Minibinder variants against a Eubacteriales head-tail adaptor protein

The starting design is an 81-residue minibinder that lays two helices across strands and loops of its target, a head-tail adaptor protein from Eubacteriales. Every structure and binding outcome described here comes from computational prediction, and none has been measured.

Target sequence: MAKCRLTERIIIEEYISNNQNENGFDIEKWPEYYSCWCNYKTVNGKEYEAAKATQAQNIVTFTVRYCNKIKALLEKDATKKFRIKYKDKIFNIEYVNDFQNRHEWIDIKATEV

Starting design: NDHHLSPAQRARKQDKKDAALAKYDADMDREFARIMRQHKQQGGGSAAAEAELERNLKRMKAKLMQQFERDLREVDAEFAQ

Predicted structure:
């Protein structure tokens, strides 16, 4: 696998739902779970045209280095528990892949909200 | 591959790789913040200032990434047969 350049900064946020505060309102929060340097790739021209046909446009890839914090993103339902903040934009995680199960590079496919 | 390593050895190897990643992360955060403060204090925004920022960030990132890659190779070498 070609070396990944970890040159972009992201925040991985975790969904937390409080049942309620003292005023009876549910509070949904996205506190920082982990921040790290990553590789960021956007859709290329061919991929962009296919994405338009399937309404999956603007899929991007965040590649991060595996570590104990990233391990949680590989769990079942991680796409519901985590999202990515990058350059003040929010990305929903579509799926997470451990390349060849080597526990080295983790691809996070995401879409901008 | 690590099929020759015991579960304990695999865990120790991963801990060392996690430590190398933590060092890389800390070094990147510190150096990125330093460069961005310098750029902001200079006023920033001219084409020359933005080009210098990009060159400085590129050099810093390349240097630290090479150190990280070297650290990972040293971990791999420690656990090789």
């Amino acid at each position: 696998m070609a070396k990944c350049r970890l040159t972009e900064r992201i925040i991985i946020e975790e969904y937390i739902s409080n049942n309620q505060n003292e005023n009876g309102f549910d509070i949904e929060k996205w506190p920082e779970y982990y921040s790290c340097w990553c590789n960021y790739k956007t859709v290329n021209g061919k991929e962009y045209e296919a994405a338009k046909a399937t309404q999956a446009q603007n899929i991007v890839t965040f590649t991060v280095r595996y570590c104990n914090k990233i391990k949680a993103l590989l769990e079942k339902d991680a796409t519901k528990k985590f999202r990515i903040k990058y350059k003040d934009k929010i990305f929903n995680i579509e799926y997470v892949n451990d390349f060849q199960n080597r526990h080295e590079w983790i691809d996070i496919k995401a879409t901008e909200v | 591959n690590d099929h020759h390593l015991s579960p304990a050895q695999r865990a120790r190897k991963q801990d060392k790789k996690d430590a190398a990643l933590a060092k890389y992360d800390a070094d990147m955060d510190r150096e990125f913040a330093r460069i961005m403060r310098q750029h902001k204090q200079q006023g920033g925004g001219s084409a020359a200032a933005e080009a210098e920022l990009e060159r400085n960030l590129k050099r810093m990132k390349a240097k630290l990434m090479q150190q990280f890659e070297r650290d990972l190779r040293e971990v791999d070498a420690e656990f090789a047969q």

Binder helix 1 supplies most of the interface. Its Gln14, Asp18 and Leu21 rest on the target stretch from Arg65 to Cys67, with Lys17 nearby. Further along, Tyr24 meets target Leu6, Asp25 and Asp29 form salt bridges with target Arg9, and Met28, Asp29 and Phe32 gather around target Trp37. From helix 2, Lys61 reaches target Thr7, Met65 covers target Arg5 and Leu6, and Phe68 leans on target Arg65.

All mutations are in the binder. Each variant is built from and compared with the incumbent, the best design so far, which is initially the starting design.

The first variant combines Gln14Thr and Asp25Leu. Gln14 lies against target Tyr66, and Asp25 pairs with target Arg9. Once both mutations are in the sequence, predicted affinity is much lower. No reliable pose emerges. Leucine cannot balance the arginine's charge, which is a plausible cause, but the threonine may share the blame.

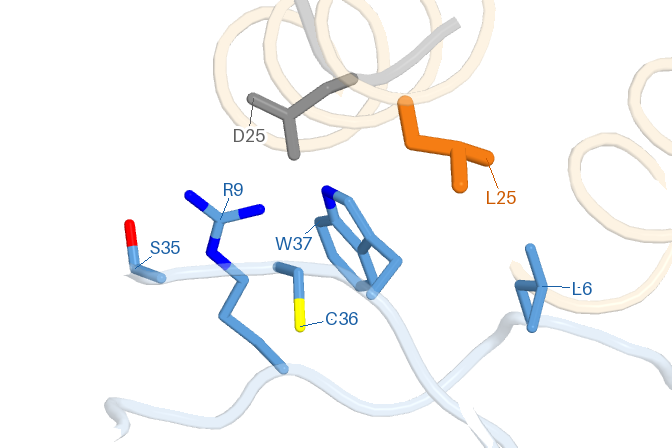
Asp25Leu overlaid on the incumbent's pose, with the old side chain gray, the new one orange, and target residues including Arg9 and Trp37 blue. Here and below, any dashes link polar atoms that lie close in one sampled model; the description keeps to bonds found in a majority of the models.

Glu69Trp replaces a helix 2 residue that only grazes target Arg5. The mutation is expected to weaken the complex, and the binder's placement becomes uncertain. The glutamate may offer a loose attraction to this basic end of the target that tryptophan cannot supply.

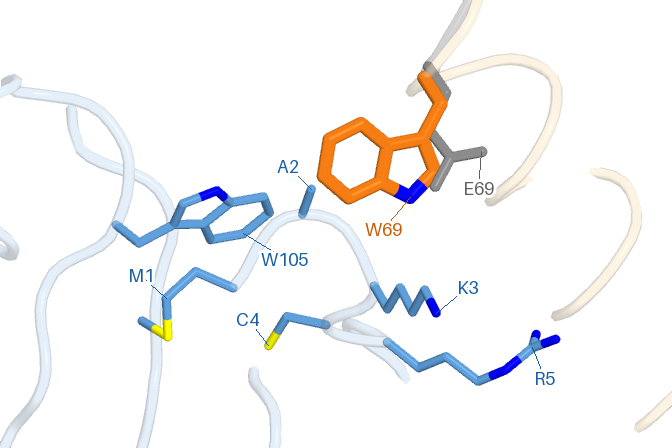
Glu69Trp beside target Lys3, Cys4, Arg5 and Trp105.

Leu21Glu puts an acid where leucine rests on target Arg65 and Cys67. Engineered into the incumbent, it greatly loosens modelled binding. Although glutamate could in principle pair with the arginine, no dependable pose appears. The cost of stripping water from a charged group may outweigh that attraction.

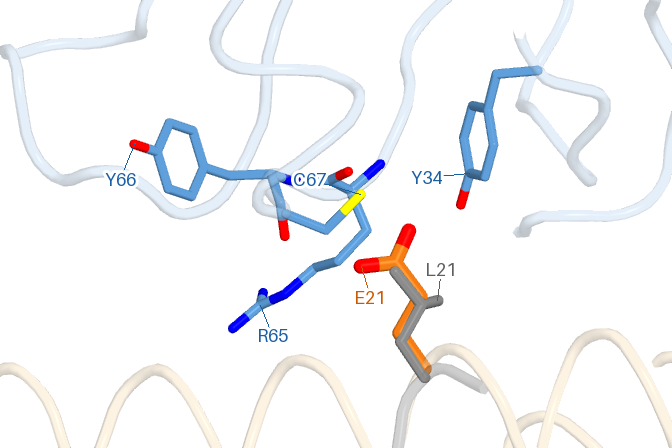
Leu21Glu overlaid on the incumbent's pose near target Arg65 and Cys67.

Asp18Ile and Met65Tyr come together, altering the binder's contact with target Cys67 and its contact with target Arg5 and Leu6, respectively. The binder bearing both is predicted to engage the target far less tightly than the incumbent does. It has no well-defined position. A rigid ring may fit poorly where flexible methionine lay, though the two effects cannot be separated.

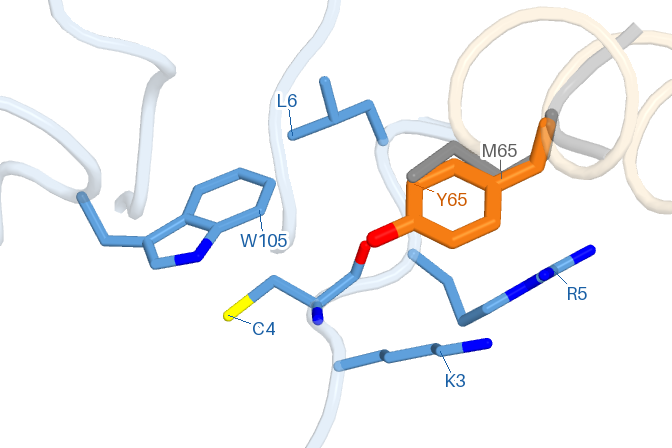
Met65Tyr overlaid on the incumbent's pose near target Arg5 and Leu6.

Gln14Met exchanges the amide lying against target Tyr66 for a nonpolar side chain of similar length. With it in the sequence, computed affinity is lower. The model is too uncertain to show new contacts, but the result suggests that glutamine's polar tip is useful here.

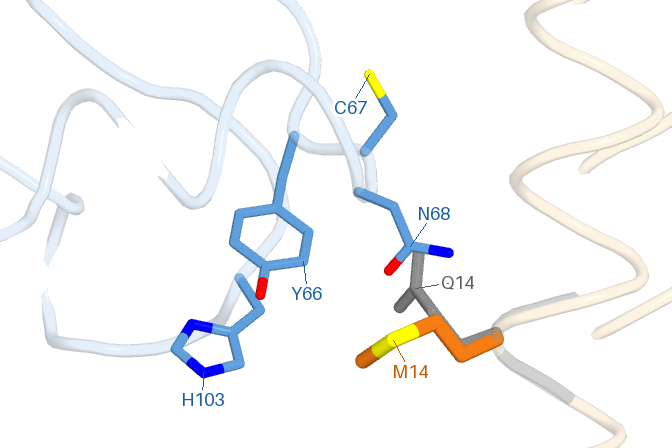
Gln14Met overlaid on the incumbent's pose near target Tyr66 and His103.

Leu21Lys and Phe68Glu place charges at two hydrophobic positions that touch target Arg65, with Leu21 also touching target Cys67. The pair is expected to weaken the complex severely. No trustworthy arrangement results. Lost nonpolar packing at either site, or repulsion between the lysine and the arginine, could be responsible.

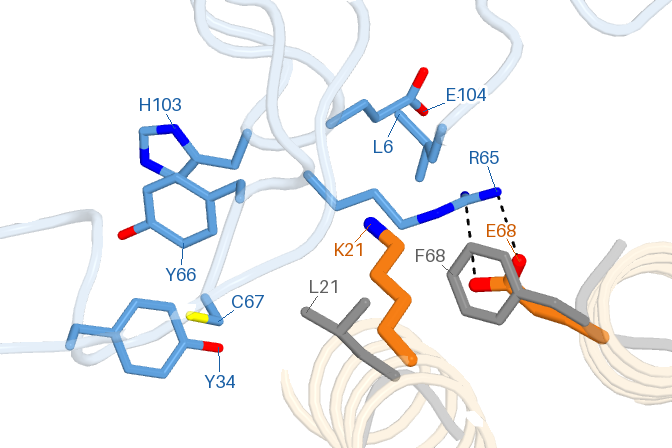
Leu21Lys and Phe68Glu with target Leu6, Arg65 and Cys67.

Asp25Phe changes a salt-bridge partner of target Arg9, this time alone. Introduced into the incumbent, the mutation loosens predicted binding and leaves the pose unresolved. The likely reading is that a hydrophobic ring is a poor substitute for a carboxylate beside this arginine.

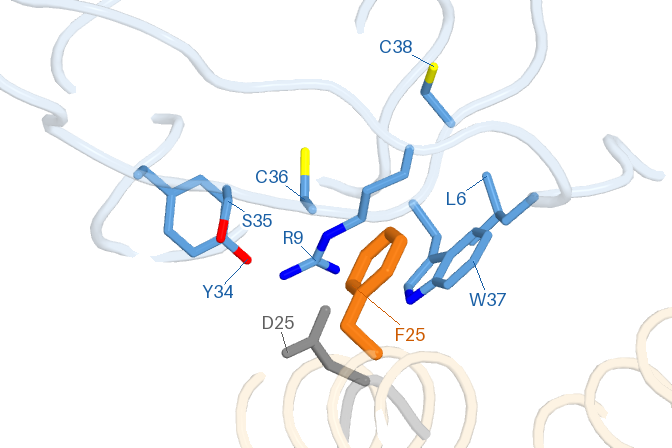
Asp25Phe overlaid on the incumbent's pose near target Arg9, Ser35 and Trp37.

Met28Tyr replaces the methionine that lies on target Trp37. In the prediction, the binder bearing it holds the target much less tightly than the incumbent does. No convincing complex forms. Methionine can bend to follow the tryptophan's surface, whereas tyrosine is probably too bulky or rigid for the space.

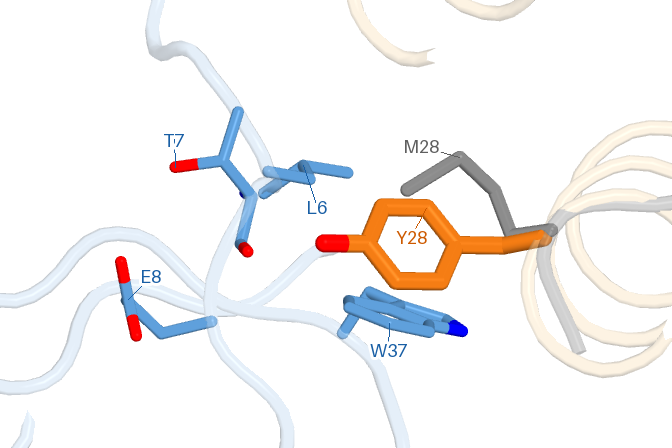
Met28Tyr overlaid on the incumbent's pose near target Thr7 and Trp37.

Glu69Lys reverses the charge of the residue that brushes target Arg5. Once it is in place, affinity is expected to be lower. The new contacts cannot be assigned, but repulsion from target Lys3 and Arg5 is plausible. Like the tryptophan tried here, lysine also removes an acid from a basic neighborhood.

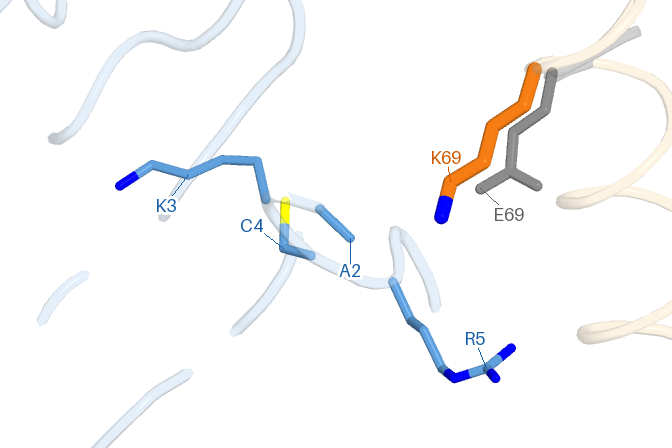
Glu69Lys beside target Ala2, Lys3, Cys4 and Arg5.

Lys17Asn substitutes a short, neutral amide for a lysine whose positive charge sits near target Arg65. This mutation is expected to strengthen the complex greatly, and the variant becomes the incumbent. Asn17 makes only glancing contact with the arginine, so the gain probably comes from relief of repulsion. A position can matter through its charge while contributing little packing.

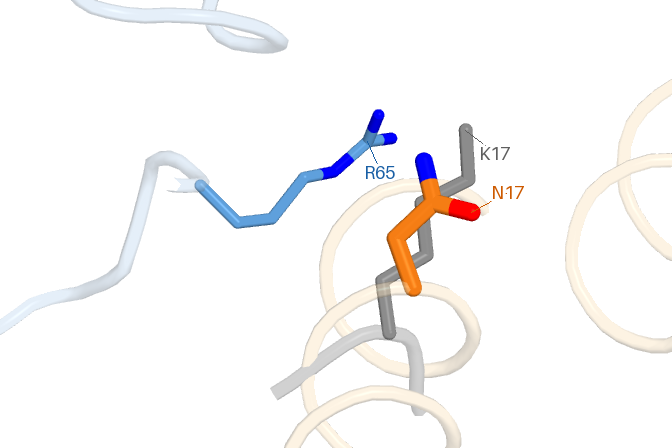
Lys17Asn beside target Arg65.

Tyr24Phe removes the hydroxyl from a tyrosine that, in the new incumbent, hydrogen bonds to the backbone of target Leu6 and nestles against target Leu6 and Trp37. Built into this design, it sharply loosens modelled binding. The binder has no clear placement, and the missing hydrogen bond may be the cause in this background.

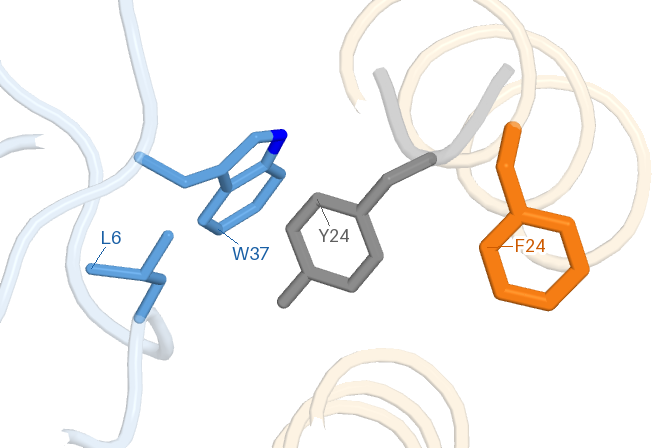
Tyr24Phe overlaid on the incumbent's pose near target Leu6 and Trp37.

The next variant pairs Tyr24Phe with Phe32His. Tyr24 has the contacts just described, while Phe32 no longer touches the target consistently in the incumbent. The binder bearing both mutations is predicted to engage the target more tightly, and both are carried forward alongside Asn17. Phe24 sits against target Leu6 and Trp37, and His32 also settles on that tryptophan. Since Tyr24Phe alone fares badly, histidine makes the difference when Phe24 is present, perhaps by steadying this end of the helix. The tyrosine's hydrogen bond is thus dispensable in this setting, though His32 with Tyr24 is untested.

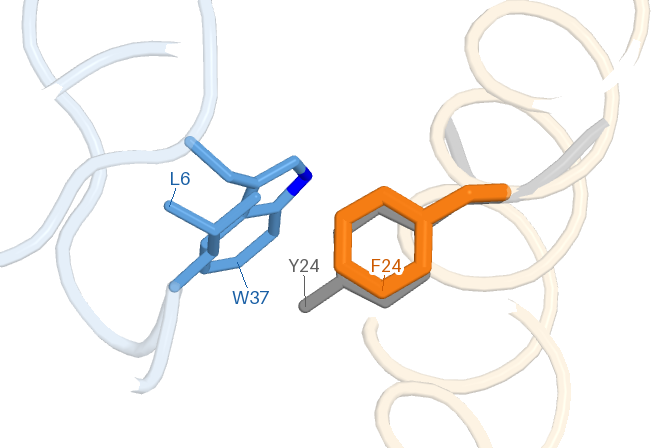
Tyr24Phe in the paired variant, with target Leu6 and Trp37.

Asn17Ile is combined with Glu69Lys. Asn17 skims target Arg65, and Glu69 now rests on target Ala2. With these two in the sequence, predicted affinity is far lower. Ile17 still only skims the arginine, while Lys69 gives up the alanine contact and scarcely reaches target Cys4. Glu69Lys was unfavorable alone in the starting design and may be so again, but isoleucine's share is unknown.

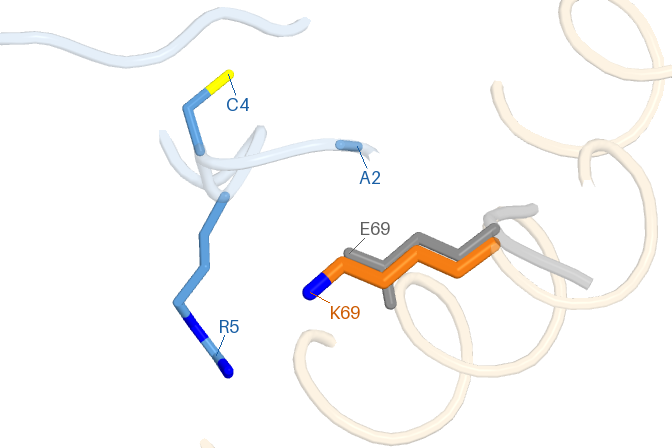
Glu69Lys with target Ala2, Cys4 and Arg5.

Leu21Ser and Met65Leu alter the leucine on target Arg65 and Cys67 and the methionine on target Arg5 and Leu6. Together they are expected to leave the complex about as strong as before, so the incumbent stays. Ser21 loses the cysteine but touches and hydrogen bonds to target Arg65, and Leu65 keeps the methionine's partners. Elsewhere, Gln14 trades target Tyr66 for a hydrogen bond to the backbone of target His103, and binder Lys13 approaches the like charge of target Arg102. Phe24 loses target Trp37, and Phe68 loses target Leu6. The gains and losses appear to cancel.

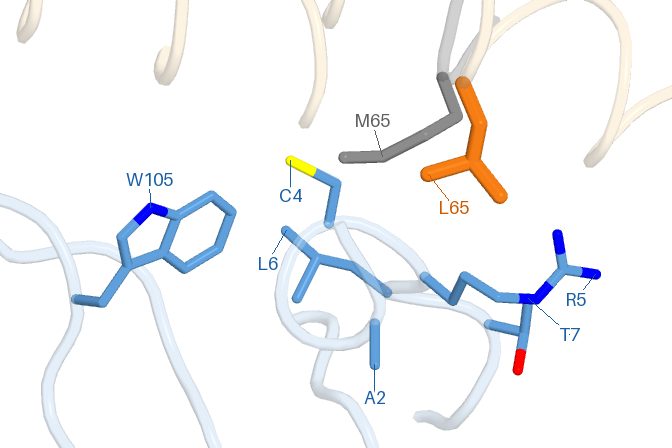
Met65Leu with target Arg5, Leu6 and Trp105.

Lys61Arg changes a lysine that touches target Thr7 and Trp37 and hydrogen bonds to the threonine's backbone. Engineered into the incumbent, it tightens predicted binding and is kept. Arg61 retains only the packing against target Thr7, so its own contacts do not explain the gain. Farther away, Asp15 gains a hydrogen bond to target Asn68, while Asp18 bonds to that residue's backbone and meets target Cys67. Binder Phe24, Phe68 and Leu72 lose contact with target Trp37, Leu6 and Arg65, respectively. A small shift of the whole binder toward the loop may account for the result.

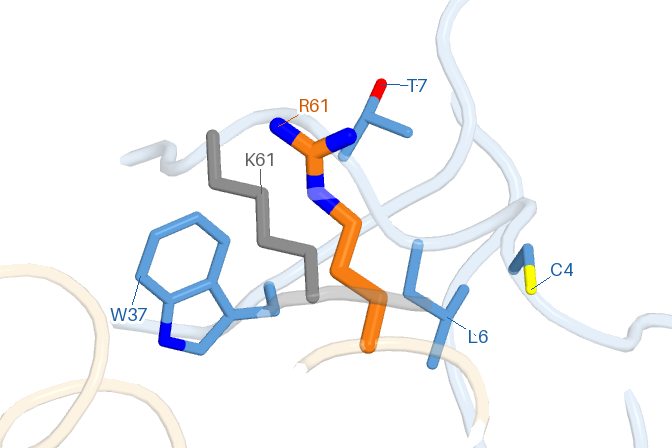
Lys61Arg with target Leu6, Thr7 and Trp37.

Asp25Ser and Met28Phe replace an acid paired with target Arg9 and the methionine on target Trp37. The binder bearing them is computed to engage the target far less tightly than the incumbent does. No credible pose is found. Either mutation could be responsible, since losing Asp25 and placing a ring at position 28 were each unfavorable in earlier variants.

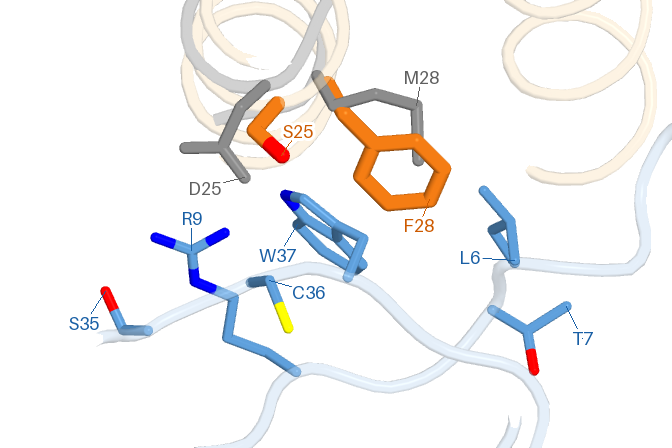
Met28Phe and Asp25Ser overlaid on the incumbent's pose near target Arg9 and Trp37.

The best design overall carries Lys17Asn, Tyr24Phe, Phe32His and Lys61Arg. It is predicted to bind far better than the starting design, and its interface is modelled with confidence.

Final design: NDHHLSPAQRARKQDKNDAALAKFDADMDREHARIMRQHKQQGGGSAAAEAELERNLKRMRAKLMQQFERDLREVDAEFAQ

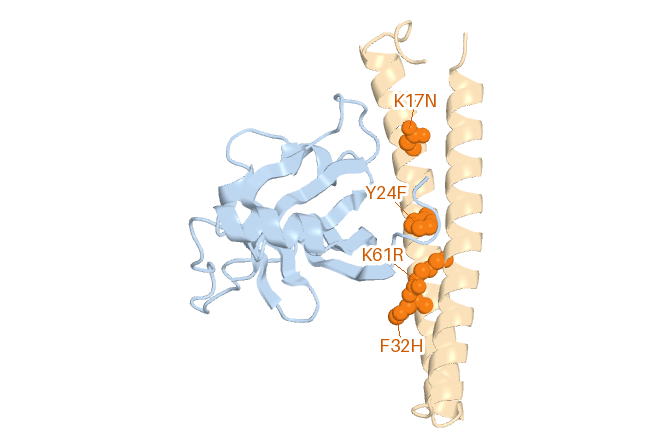
The whole final complex, with the target pale blue, the binder pale orange, and the side chains that differ from the start as orange spheres.

The predictions favor a binder that complements this target's positive charges. Binder Asp25 and Asp29 pair with target Arg9, and neutral asparagine suits position 17, near target Arg65, much better than lysine does. Around target Trp37, they favor flexible Met28, a hydrogen bond from Asp29, and His32 in combination with Phe24. Binder Phe24 and Met65 provide nonpolar cover for target Leu6, and arginine is preferred to lysine at position 61, against target Thr7. Along the target's Arg65 to Asn68 stretch, binder Leu21 and Phe68 supply hydrophobic packing, while polar Gln14, Asp15 and Asp18 hold the loop. Ser21 with Leu65 is a tolerated alternative in the binder.

The predictions disfavor removing the acid at binder position 25, putting an aromatic ring at 28 or a charge at 21, and using methionine at 14 or lysine or tryptophan at 69, although some of that evidence comes from paired mutations. They also disfavor Phe24 while position 32 remains phenylalanine, so those two positions are best chosen together.